# Reading a minibinder's interface with a ThiS family protein

The binder covers a mixed surface on a ThiS family protein from *Nocardiopsis alba*: strands bearing hydrophobic side chains, an acidic loop, a patch near the N-terminus and the C-terminal tail. It is an 83-residue minibinder that meets this surface with two helices.

Target sequence: MRVIVHLPGLLRSDADGAAHVPVEIDGPVALRGVLDALVARHPGLDRRIRDERGLLRRYVNVFVDEDECRTIGGLDAPVHDGADVRLLPSVAGG

Starting binder: SLSASQRRLLRLIVKNFKLSYRRIKREEPGLSAREAARRYAAFIRREYFEDLEEEEREEMEEELRRRLRRAVRELEEEEEEEQ

A model of the two together, with the target as the first chain:
Amino acid sequence: MRVIVHLPGLLRSDADGAAHVPVEIDGPVALRGVLDALVARHPGLDRRIRDERGLLRRYVNVFVDEDECRTIGGLDAPVHDGADVRLLPSVAGG
Amino acid sequence: SLSASQRRLLRLIVKNFKLSYRRIKREEPGLSAREAARRYAAFIRREYFEDLEEEEREEMEEELRRRLRRAVRELEEEEEEEQ
Repeated sequence: MRVIVHLPGLLRSDADGAAHVPVEIDGPVALRGVLDALVARHPGLDRRIRDERGLLRRYVNVFVDEDECRTIGGLDAPVHDGADVRLLPSVAGG
Repeated sequence: SLSASQRRLLRLIVKNFKLSYRRIKREEPGLSAREAARRYAAFIRREYFEDLEEEEREEMEEELRRRLRRAVRELEEEEEEEQ
């Protein structure tokens, strides 16, 4: 299975400057598995994306194709072959 | 003109703005959609447009501004109907 992870600018320094990270994973996975594979290649991203409990930080929204992940199961959201996974920052309240 | 990839990115940015605004407004009830859009546009310009060539950056910024204005009108209409 192949997925493209799209990173916002603030995260690219933790991914060697990459805006797009292709991730190949054996078999179908949930979003958690995609993020685990991403972090395996770029460990500095983990604390930027997830907290110490492994939950997505509230300032980070993740889209699987057109759907924000929390509307389709959060970290358990199904991810299909060829999906685009996009990390977008939330509106900051202050 | 904008590529299909750029247009998709802008579509998702605007969708993300609306979701985020509704969440943040619960914590800041006085935050207007216009003010939130202005803050978000500034953030997006820094995070996604900073490394673009000048002509492309200007085109993306103009399209973002246009789409955010539309999103603000939709949010304001929703708030008025909920009165």

Every structure and binding effect described here is computed, and none has been measured. Each mutant is made from, and compared with, the working design, meaning the best design so far.

## The acidic loop and the tail

In helix 1, binder Arg8 forms salt bridges with target Asp65, Glu66 and Asp84, close to the like charge of target Arg86. Suppose p.Arg8Lys is introduced. What happens to predicted binding?

Result: Probably little changes. Lys8 keeps only the Asp84 bridge and remains near Arg86, while binder Ile24 gains contact with target Tyr59. The lost bridges appear dispensable.

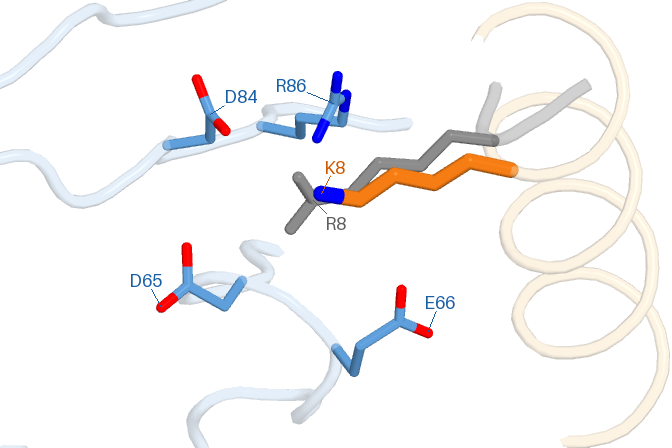
The p.Arg8Lys site, with the old side chain gray, the new one orange, and target Asp65, Glu66, Asp84 and Arg86 blue. In every panel, a dashed line is a polar contact in that particular model; only those that persist from model to model count as bonds in the text.

Binder Phe17, in helix 1, rests against Val91 of the target's tail. How does p.Phe17Tyr affect the computed favourability of binding?

Result: It is essentially unaffected. Tyr17 only grazes Val91, so the added hydroxyl and looser contact seem tolerated.

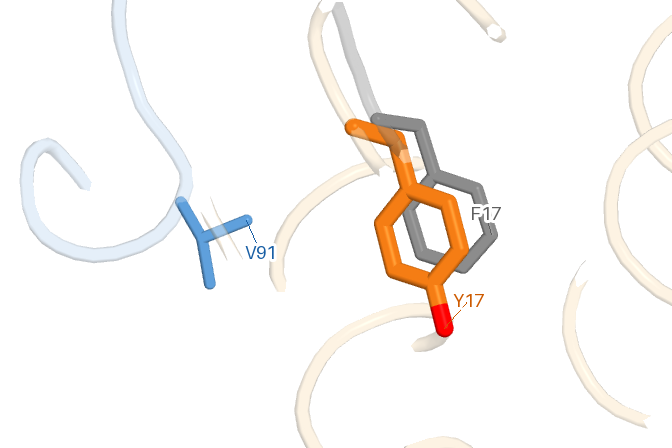
The p.Phe17Tyr edit beside target Val91.

Binder loop residue Glu28 brushes target Gly93. Tyr48, in helix 2, lies against target Pro8, Leu88 and Pro89 and hydrogen-bonds to the Leu87 backbone. Does p.Glu28Tyr/p.Tyr48Val lose predicted affinity?

Result: No, predicted affinity is preserved. Tyr28 makes no lasting contact, and Val48 scarcely reaches Leu88 and Pro89. Binder Tyr40 gains contact with target Ser90, while binder Leu12 loses target Arg86. A large ring at 48 appears optional in this combination.

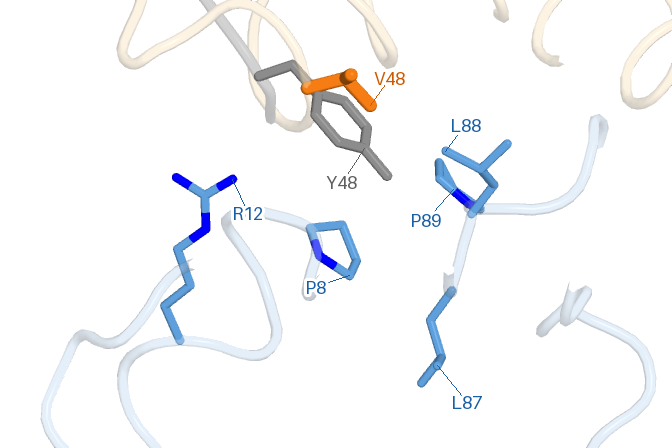
The p.Tyr48Val edit with target Pro8, Arg12, Leu87, Leu88 and Pro89.

## The central strands and their borders

Binder Asn16, in helix 1, nestles against target Asn61, Phe63 and Leu88, hydrogen-bonding to Asn61 and the Pro89 backbone. True or false: p.Asn16Ile strengthens predicted binding.

Result: False; predicted binding weakens, and the mutant cannot be placed reliably on the target. A plausible reason is that isoleucine's side chain cannot supply the amide's hydrogen bonds.

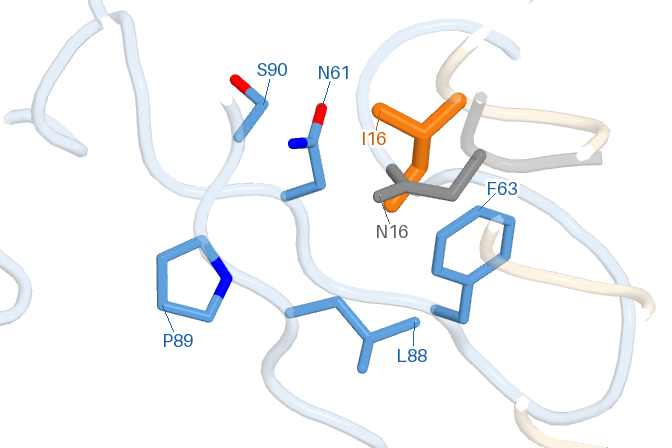
The p.Asn16Ile edit with target Asn61, Phe63, Leu88, Pro89 and Ser90.

Binder Leu9, in helix 1, has no stable target contact. Glu47, in helix 2, touches target Leu10 and hydrogen-bonds to the backbones of Gly9 and Leu10. True or false: p.Leu9Phe/p.Glu47Gln is expected to outperform the working design.

Result: False, the two are predicted to tie. Phe9 finds no partner, and Gln47 keeps the Leu10 contacts without the Gly9 bond. The negative charge at 47 seems unnecessary.

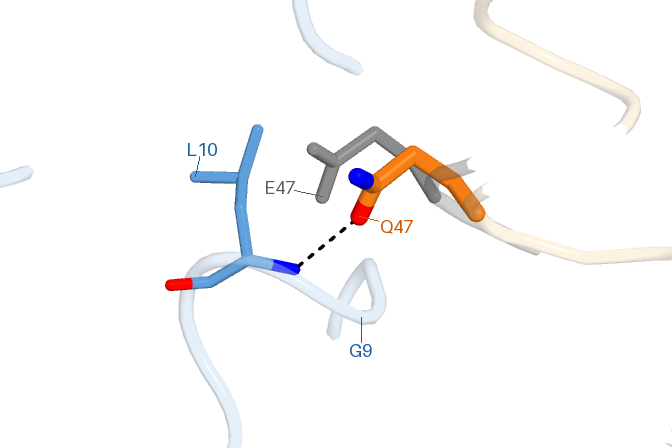
The p.Glu47Gln edit beside target Gly9 and Leu10.

Binder Arg8 pairs with the target's acidic residues, while Arg23, farther along helix 1, sits near the like charge of target Arg70. Rank p.Arg8Gly/p.Arg23Leu against the working design: which is predicted to bind more strongly?

Result: The working design is. The mutant has no dependable bound arrangement. Glycine cannot form salt bridges and may loosen the helix, but its effect cannot be separated from that of Leu23.

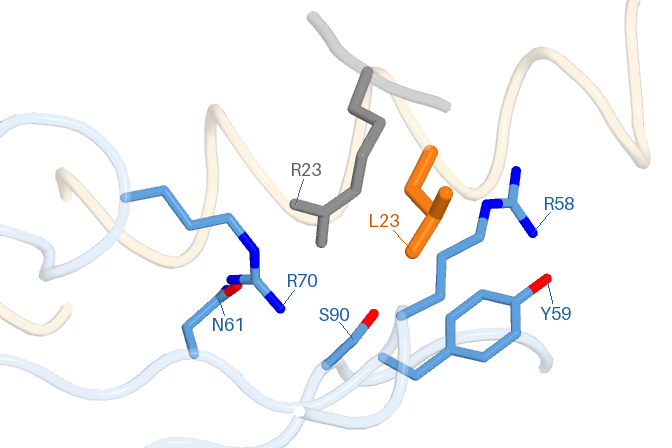
The p.Arg23Leu edit with target Arg58, Tyr59, Asn61, Arg70 and Ser90.

Binder Ile13, in helix 1, just reaches target Leu88. Suppose p.Ile13Val is introduced. What is expected of binding?

Result: Little change is predicted. Val13 makes the same glancing contact, suggesting that the extra carbon contributes little.

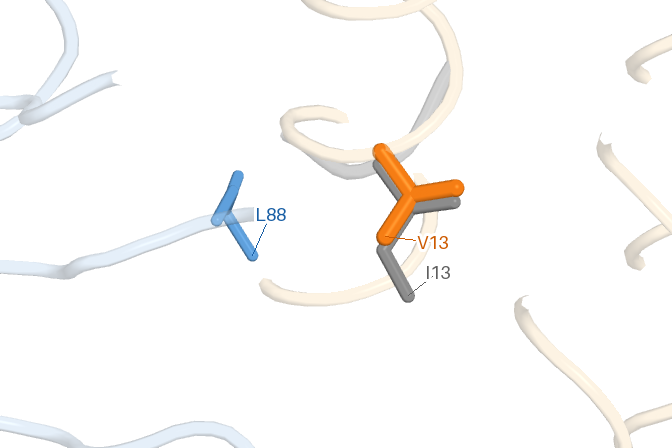
The p.Ile13Val edit near target Leu88.

Binder Leu12, in helix 1, leans on target Glu66 and Arg86, and binder Tyr40, in helix 2, on target Val91. How does p.Leu12Tyr/p.Tyr40Trp affect the computed favourability of binding?

Result: It goes down, and the binder's placement becomes uncertain. Either larger side chain might crowd the interface, though there are no reliable contacts to confirm this.

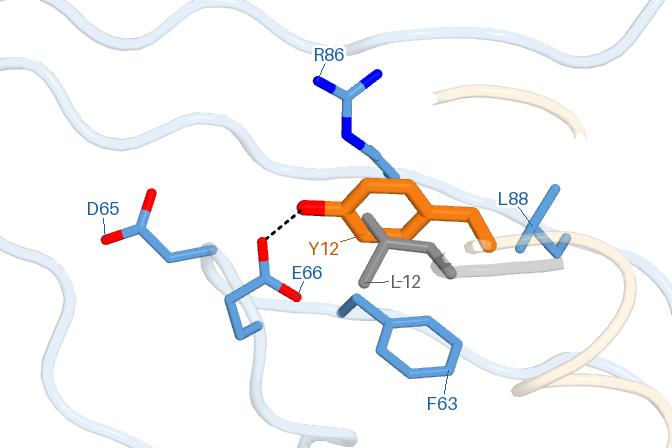
The p.Leu12Tyr edit with target Phe63, Asp65, Glu66, Arg86 and Leu88.

## Around target Pro89 and along helix 1

The working design is still the starting sequence. Its Phe43, in helix 2, lies against target Leu10 and Pro89. Does p.Phe43Thr lose predicted affinity?

Result: No, it makes a large predicted gain and becomes the working design. Thr43 touches only Pro89. Binder Glu28 and Arg39 gain hydrogen bonds to the backbones of target Gly94 and Ala92, respectively, and binder Arg23 settles against target Arg70. Hydrogen bonds from binder Ser20 to target Asn61 and from binder Glu47 to the target Leu10 backbone are lost. The smaller side chain may let the binder sit better against the tail.

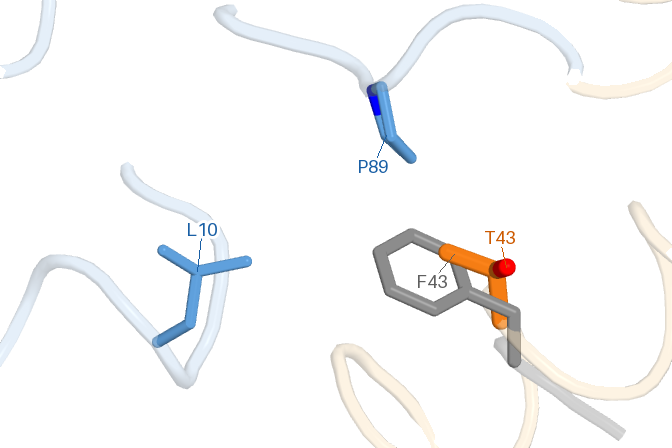
The p.Phe43Thr edit beside target Leu10 and Pro89.

In helix 1, binder Arg11 forms a salt bridge with target Glu66. Binder Ser20 fits against target Ser90 and Val91 and hydrogen-bonds to the Val91 backbone. True or false: p.Arg11Lys/p.Ser20Thr strengthens predicted binding.

Result: False; predicted binding is far weaker. Lys11 keeps its bridge, whereas Thr20 keeps the packing but loses the hydrogen bond. Binder Arg8 loses its bridge to target Asp84 and binder Tyr40 its packing against target Pro89, although binder Glu47 gains bonds to the target Gly9 and Leu10 backbones. Threonine's extra methyl may disturb the fit against the tail, but neither edit is tested alone.

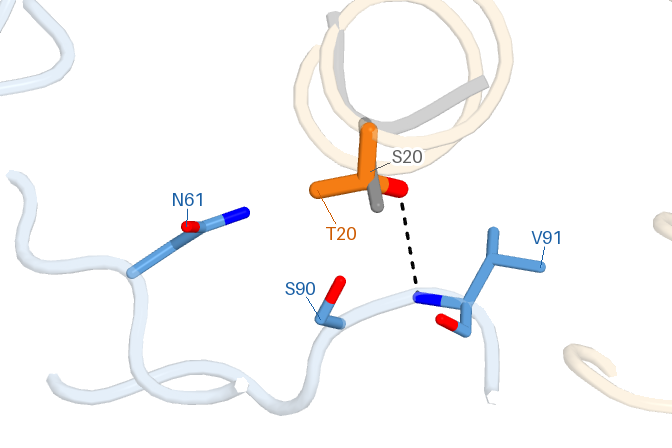
The p.Ser20Thr edit with target Asn61, Ser90 and Val91.

In helix 2, binder Ala41 has no regular target partner, while Tyr48 contacts target Pro8 and Leu88 and bonds to the Leu87 backbone. True or false: p.Ala41Leu/p.Tyr48His is expected to outperform the working design.

Result: True, it is predicted to bind better, and both edits are carried forward. Leu41 also lacks a partner, His48 retains only the Pro8 packing, and binder Tyr40 gains a hydrogen bond to the target Pro89 backbone. Either edit could help by adjusting how helix 2 sits.

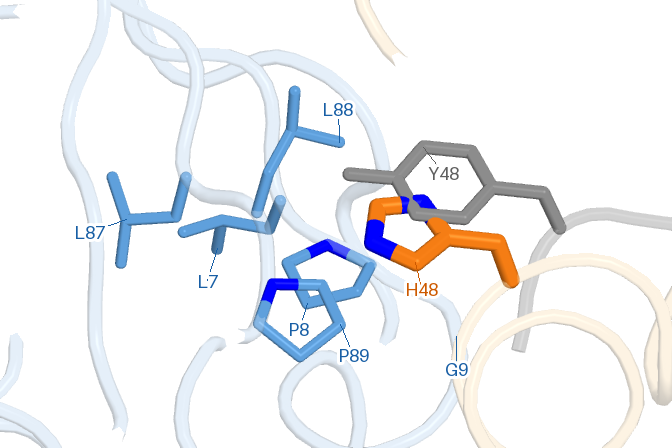
The p.Tyr48His edit with target Pro8, Leu87, Leu88, Pro89 and their neighbours.

In this working design, binder Arg8 bridges to target Asp65, Glu66 and Asp84. Rank p.Arg8Lys against it: which is predicted to bind more strongly?

Result: Neither; they look equivalent, and Arg8 stays. Lys8 again keeps just the Asp84 bridge, near target Arg86, supporting the idea that arginine's wider network adds little.

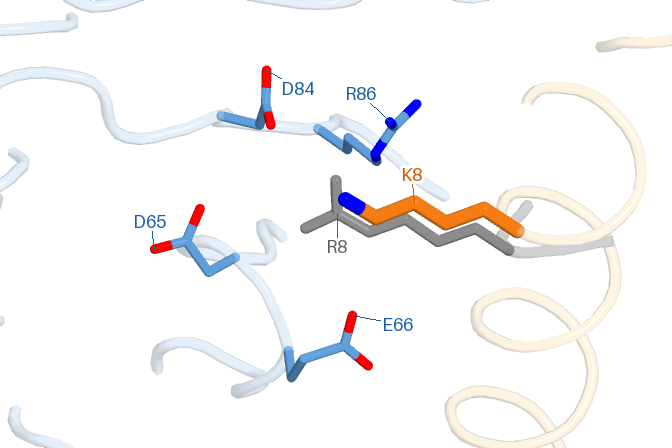
The p.Arg8Lys edit among target Asp65, Glu66, Asp84 and Arg86.

Binder Arg11 pairs with target Glu66. Binder Glu47 touches target Leu10 and Pro89 and makes backbone-to-backbone hydrogen bonds with Gly9 and Leu10. Suppose p.Arg11Lys/p.Glu47Thr is introduced. What happens to predicted binding?

Result: It likely improves, and both edits join the working design. Lys11 holds the bridge. Thr47 keeps the Gly9 bond and Pro89 contact but leaves Leu10, and binder Glu28 stops resting on target Gly93. These contacts do not explain the gain. Since Lys11 is acceptable here, Thr20 looks the likelier cause of the earlier large loss.

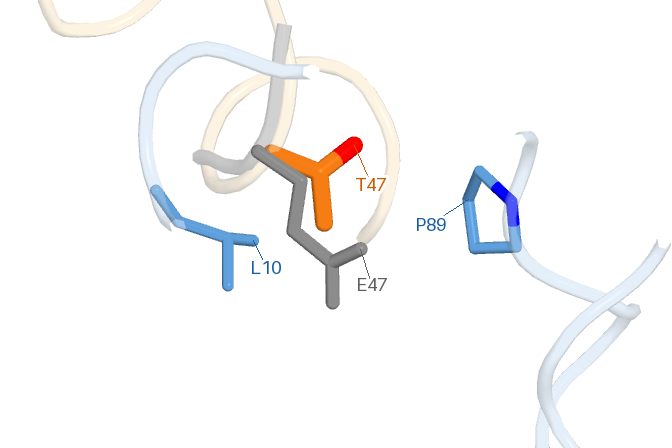
The p.Glu47Thr edit beside target Leu10 and Pro89.

Binder Tyr40 lies along target Pro89, Ser90 and Val91 and bonds to the Pro89 backbone. Binder Thr47 touches Pro89 and bonds to the target Gly9 backbone. How does p.Tyr40Trp/p.Thr47Phe affect the computed favourability of binding?

Result: It falls sharply. Trp40 retains only Val91, while Phe47 keeps the threonine's contacts and adds target Pro8 and Leu10. Binder Phe17 loses its packing with Val91, binder Ser20 its bond to Val91, and binder Arg23 its packing with target Arg70. New contacts from binder Ser20 to target Asn61 and binder Ile24 to target Ala92 do not compensate. Added bulk may shift the binder on the tail. Both mutants containing Trp40 fare worse, but neither isolates it.

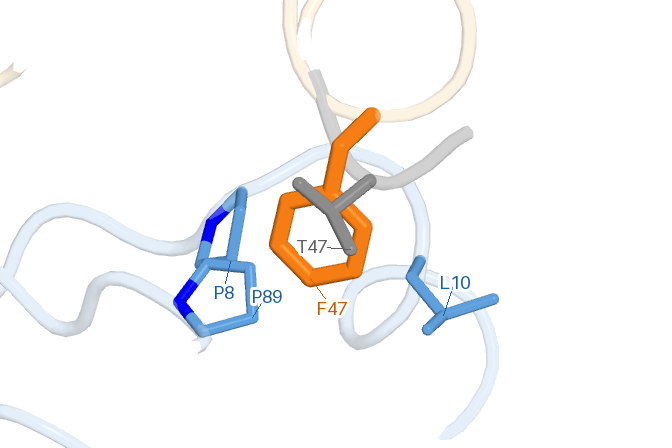
The p.Thr47Phe edit with target Pro8, Leu10 and Pro89.

## The hydrophobic face and its charged rim

Binder Arg8 now shows no salt bridges and simply sits near target Arg86. Binder Asn16 still bonds to target Asn61 and the Pro89 backbone, beside Phe63 and Leu88. Does p.Arg8Glu/p.Asn16Tyr lose predicted affinity?

Result: Yes, the predicted loss is large, and no trustworthy complex emerges. Tyrosine may be too big to reproduce the asparagine's bonds, and the target's acidic loop may repel Glu8. Either or both could be responsible.

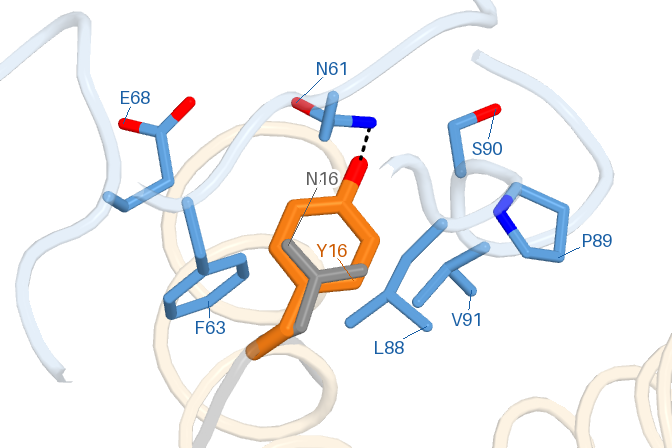
The p.Asn16Tyr edit with target Asn61, Phe63, Leu88, Pro89 and nearby residues.

Binder Phe17 contacts target Val91, and binder Ile44, in helix 2, contacts target Pro89. True or false: p.Phe17Lys/p.Ile44Arg strengthens predicted binding.

Result: False; predicted binding is much weaker, with no convincing placement. Both edits put a charge against a nonpolar side chain, where the cost of shedding water is probably not repaid.

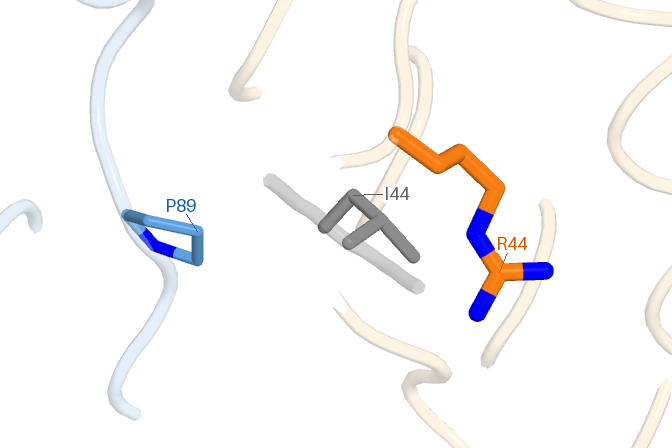
The p.Ile44Arg edit near target Pro89, with the mutant laid onto the earlier design's pose.

Binder Leu12 now rests on target Phe63 and Glu66. True or false: p.Leu12Asp is expected to outperform the working design.

Result: False, it is predicted to underperform by a wide margin. Asp12 forms a salt bridge with target Arg86, which binder Leu9 now touches too, but the packing against Phe63 and Glu66 is gone. Binder Arg23 and Ile24 also lose their packing against target Arg70 and Val91, respectively. The new bridge probably cannot offset losing hydrophobic contact and placing a negative charge by the acidic loop.

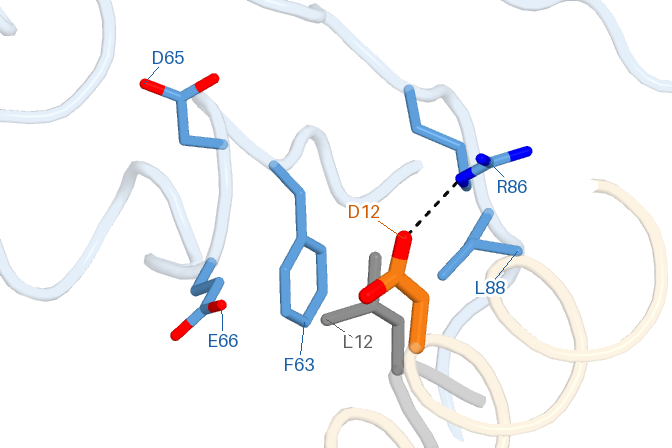
The p.Leu12Asp edit with target Phe63, Asp65, Glu66, Arg86 and Leu88.

## The whole interface

The best design overall carries p.Arg11Lys/p.Ala41Leu/p.Phe43Thr/p.Glu47Thr/p.Tyr48His. It is predicted to bind far better than the start, and its interface is modelled with confidence.

Final binder: SLSASQRRLLKLIVKNFKLSYRRIKREEPGLSAREAARRYLATIRRTHFEDLEEEEREEMEEELRRRLRRAVRELEEEEEEEQ

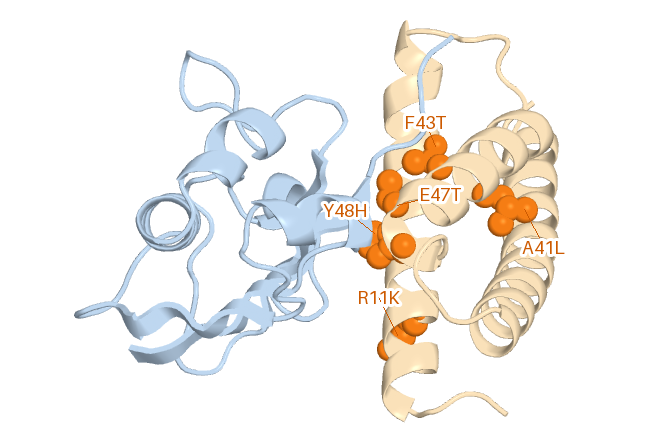
The final complex, with the target pale blue, the binder pale orange and side chains that differ from the start as orange spheres.

On binder helix 1, the predictions favor leucine at 12 against target Phe63, and asparagine at 16 to bond with target Asn61 and the Pro89 backbone. Single edits support both choices. An aromatic ring at 17 and a small serine at 20 appear to suit target Val91, though the losses there come from paired edits. At binder positions 8 and 11, near the acidic loop, either arginine or lysine serves.

On helix 2, the clearest preference is for threonine over phenylalanine at 43. The favored design surrounds target Pro89 with binder Tyr40, Thr43, nonpolar Ile44 and compact Thr47, with His48 beside target Pro8. Binder Glu28 and Arg39 hold the backbone of the target's tail.

The predictions argue against aspartate at binder position 12 and against replacing the amide at 16 with a hydrophobic side chain. Paired edits also caution against charges at 17 and 44 and extra bulk at 40 and 47. Overall, they favor compact side chains near target Pro89 and hydrogen bonds along the tail over simply adding contacts.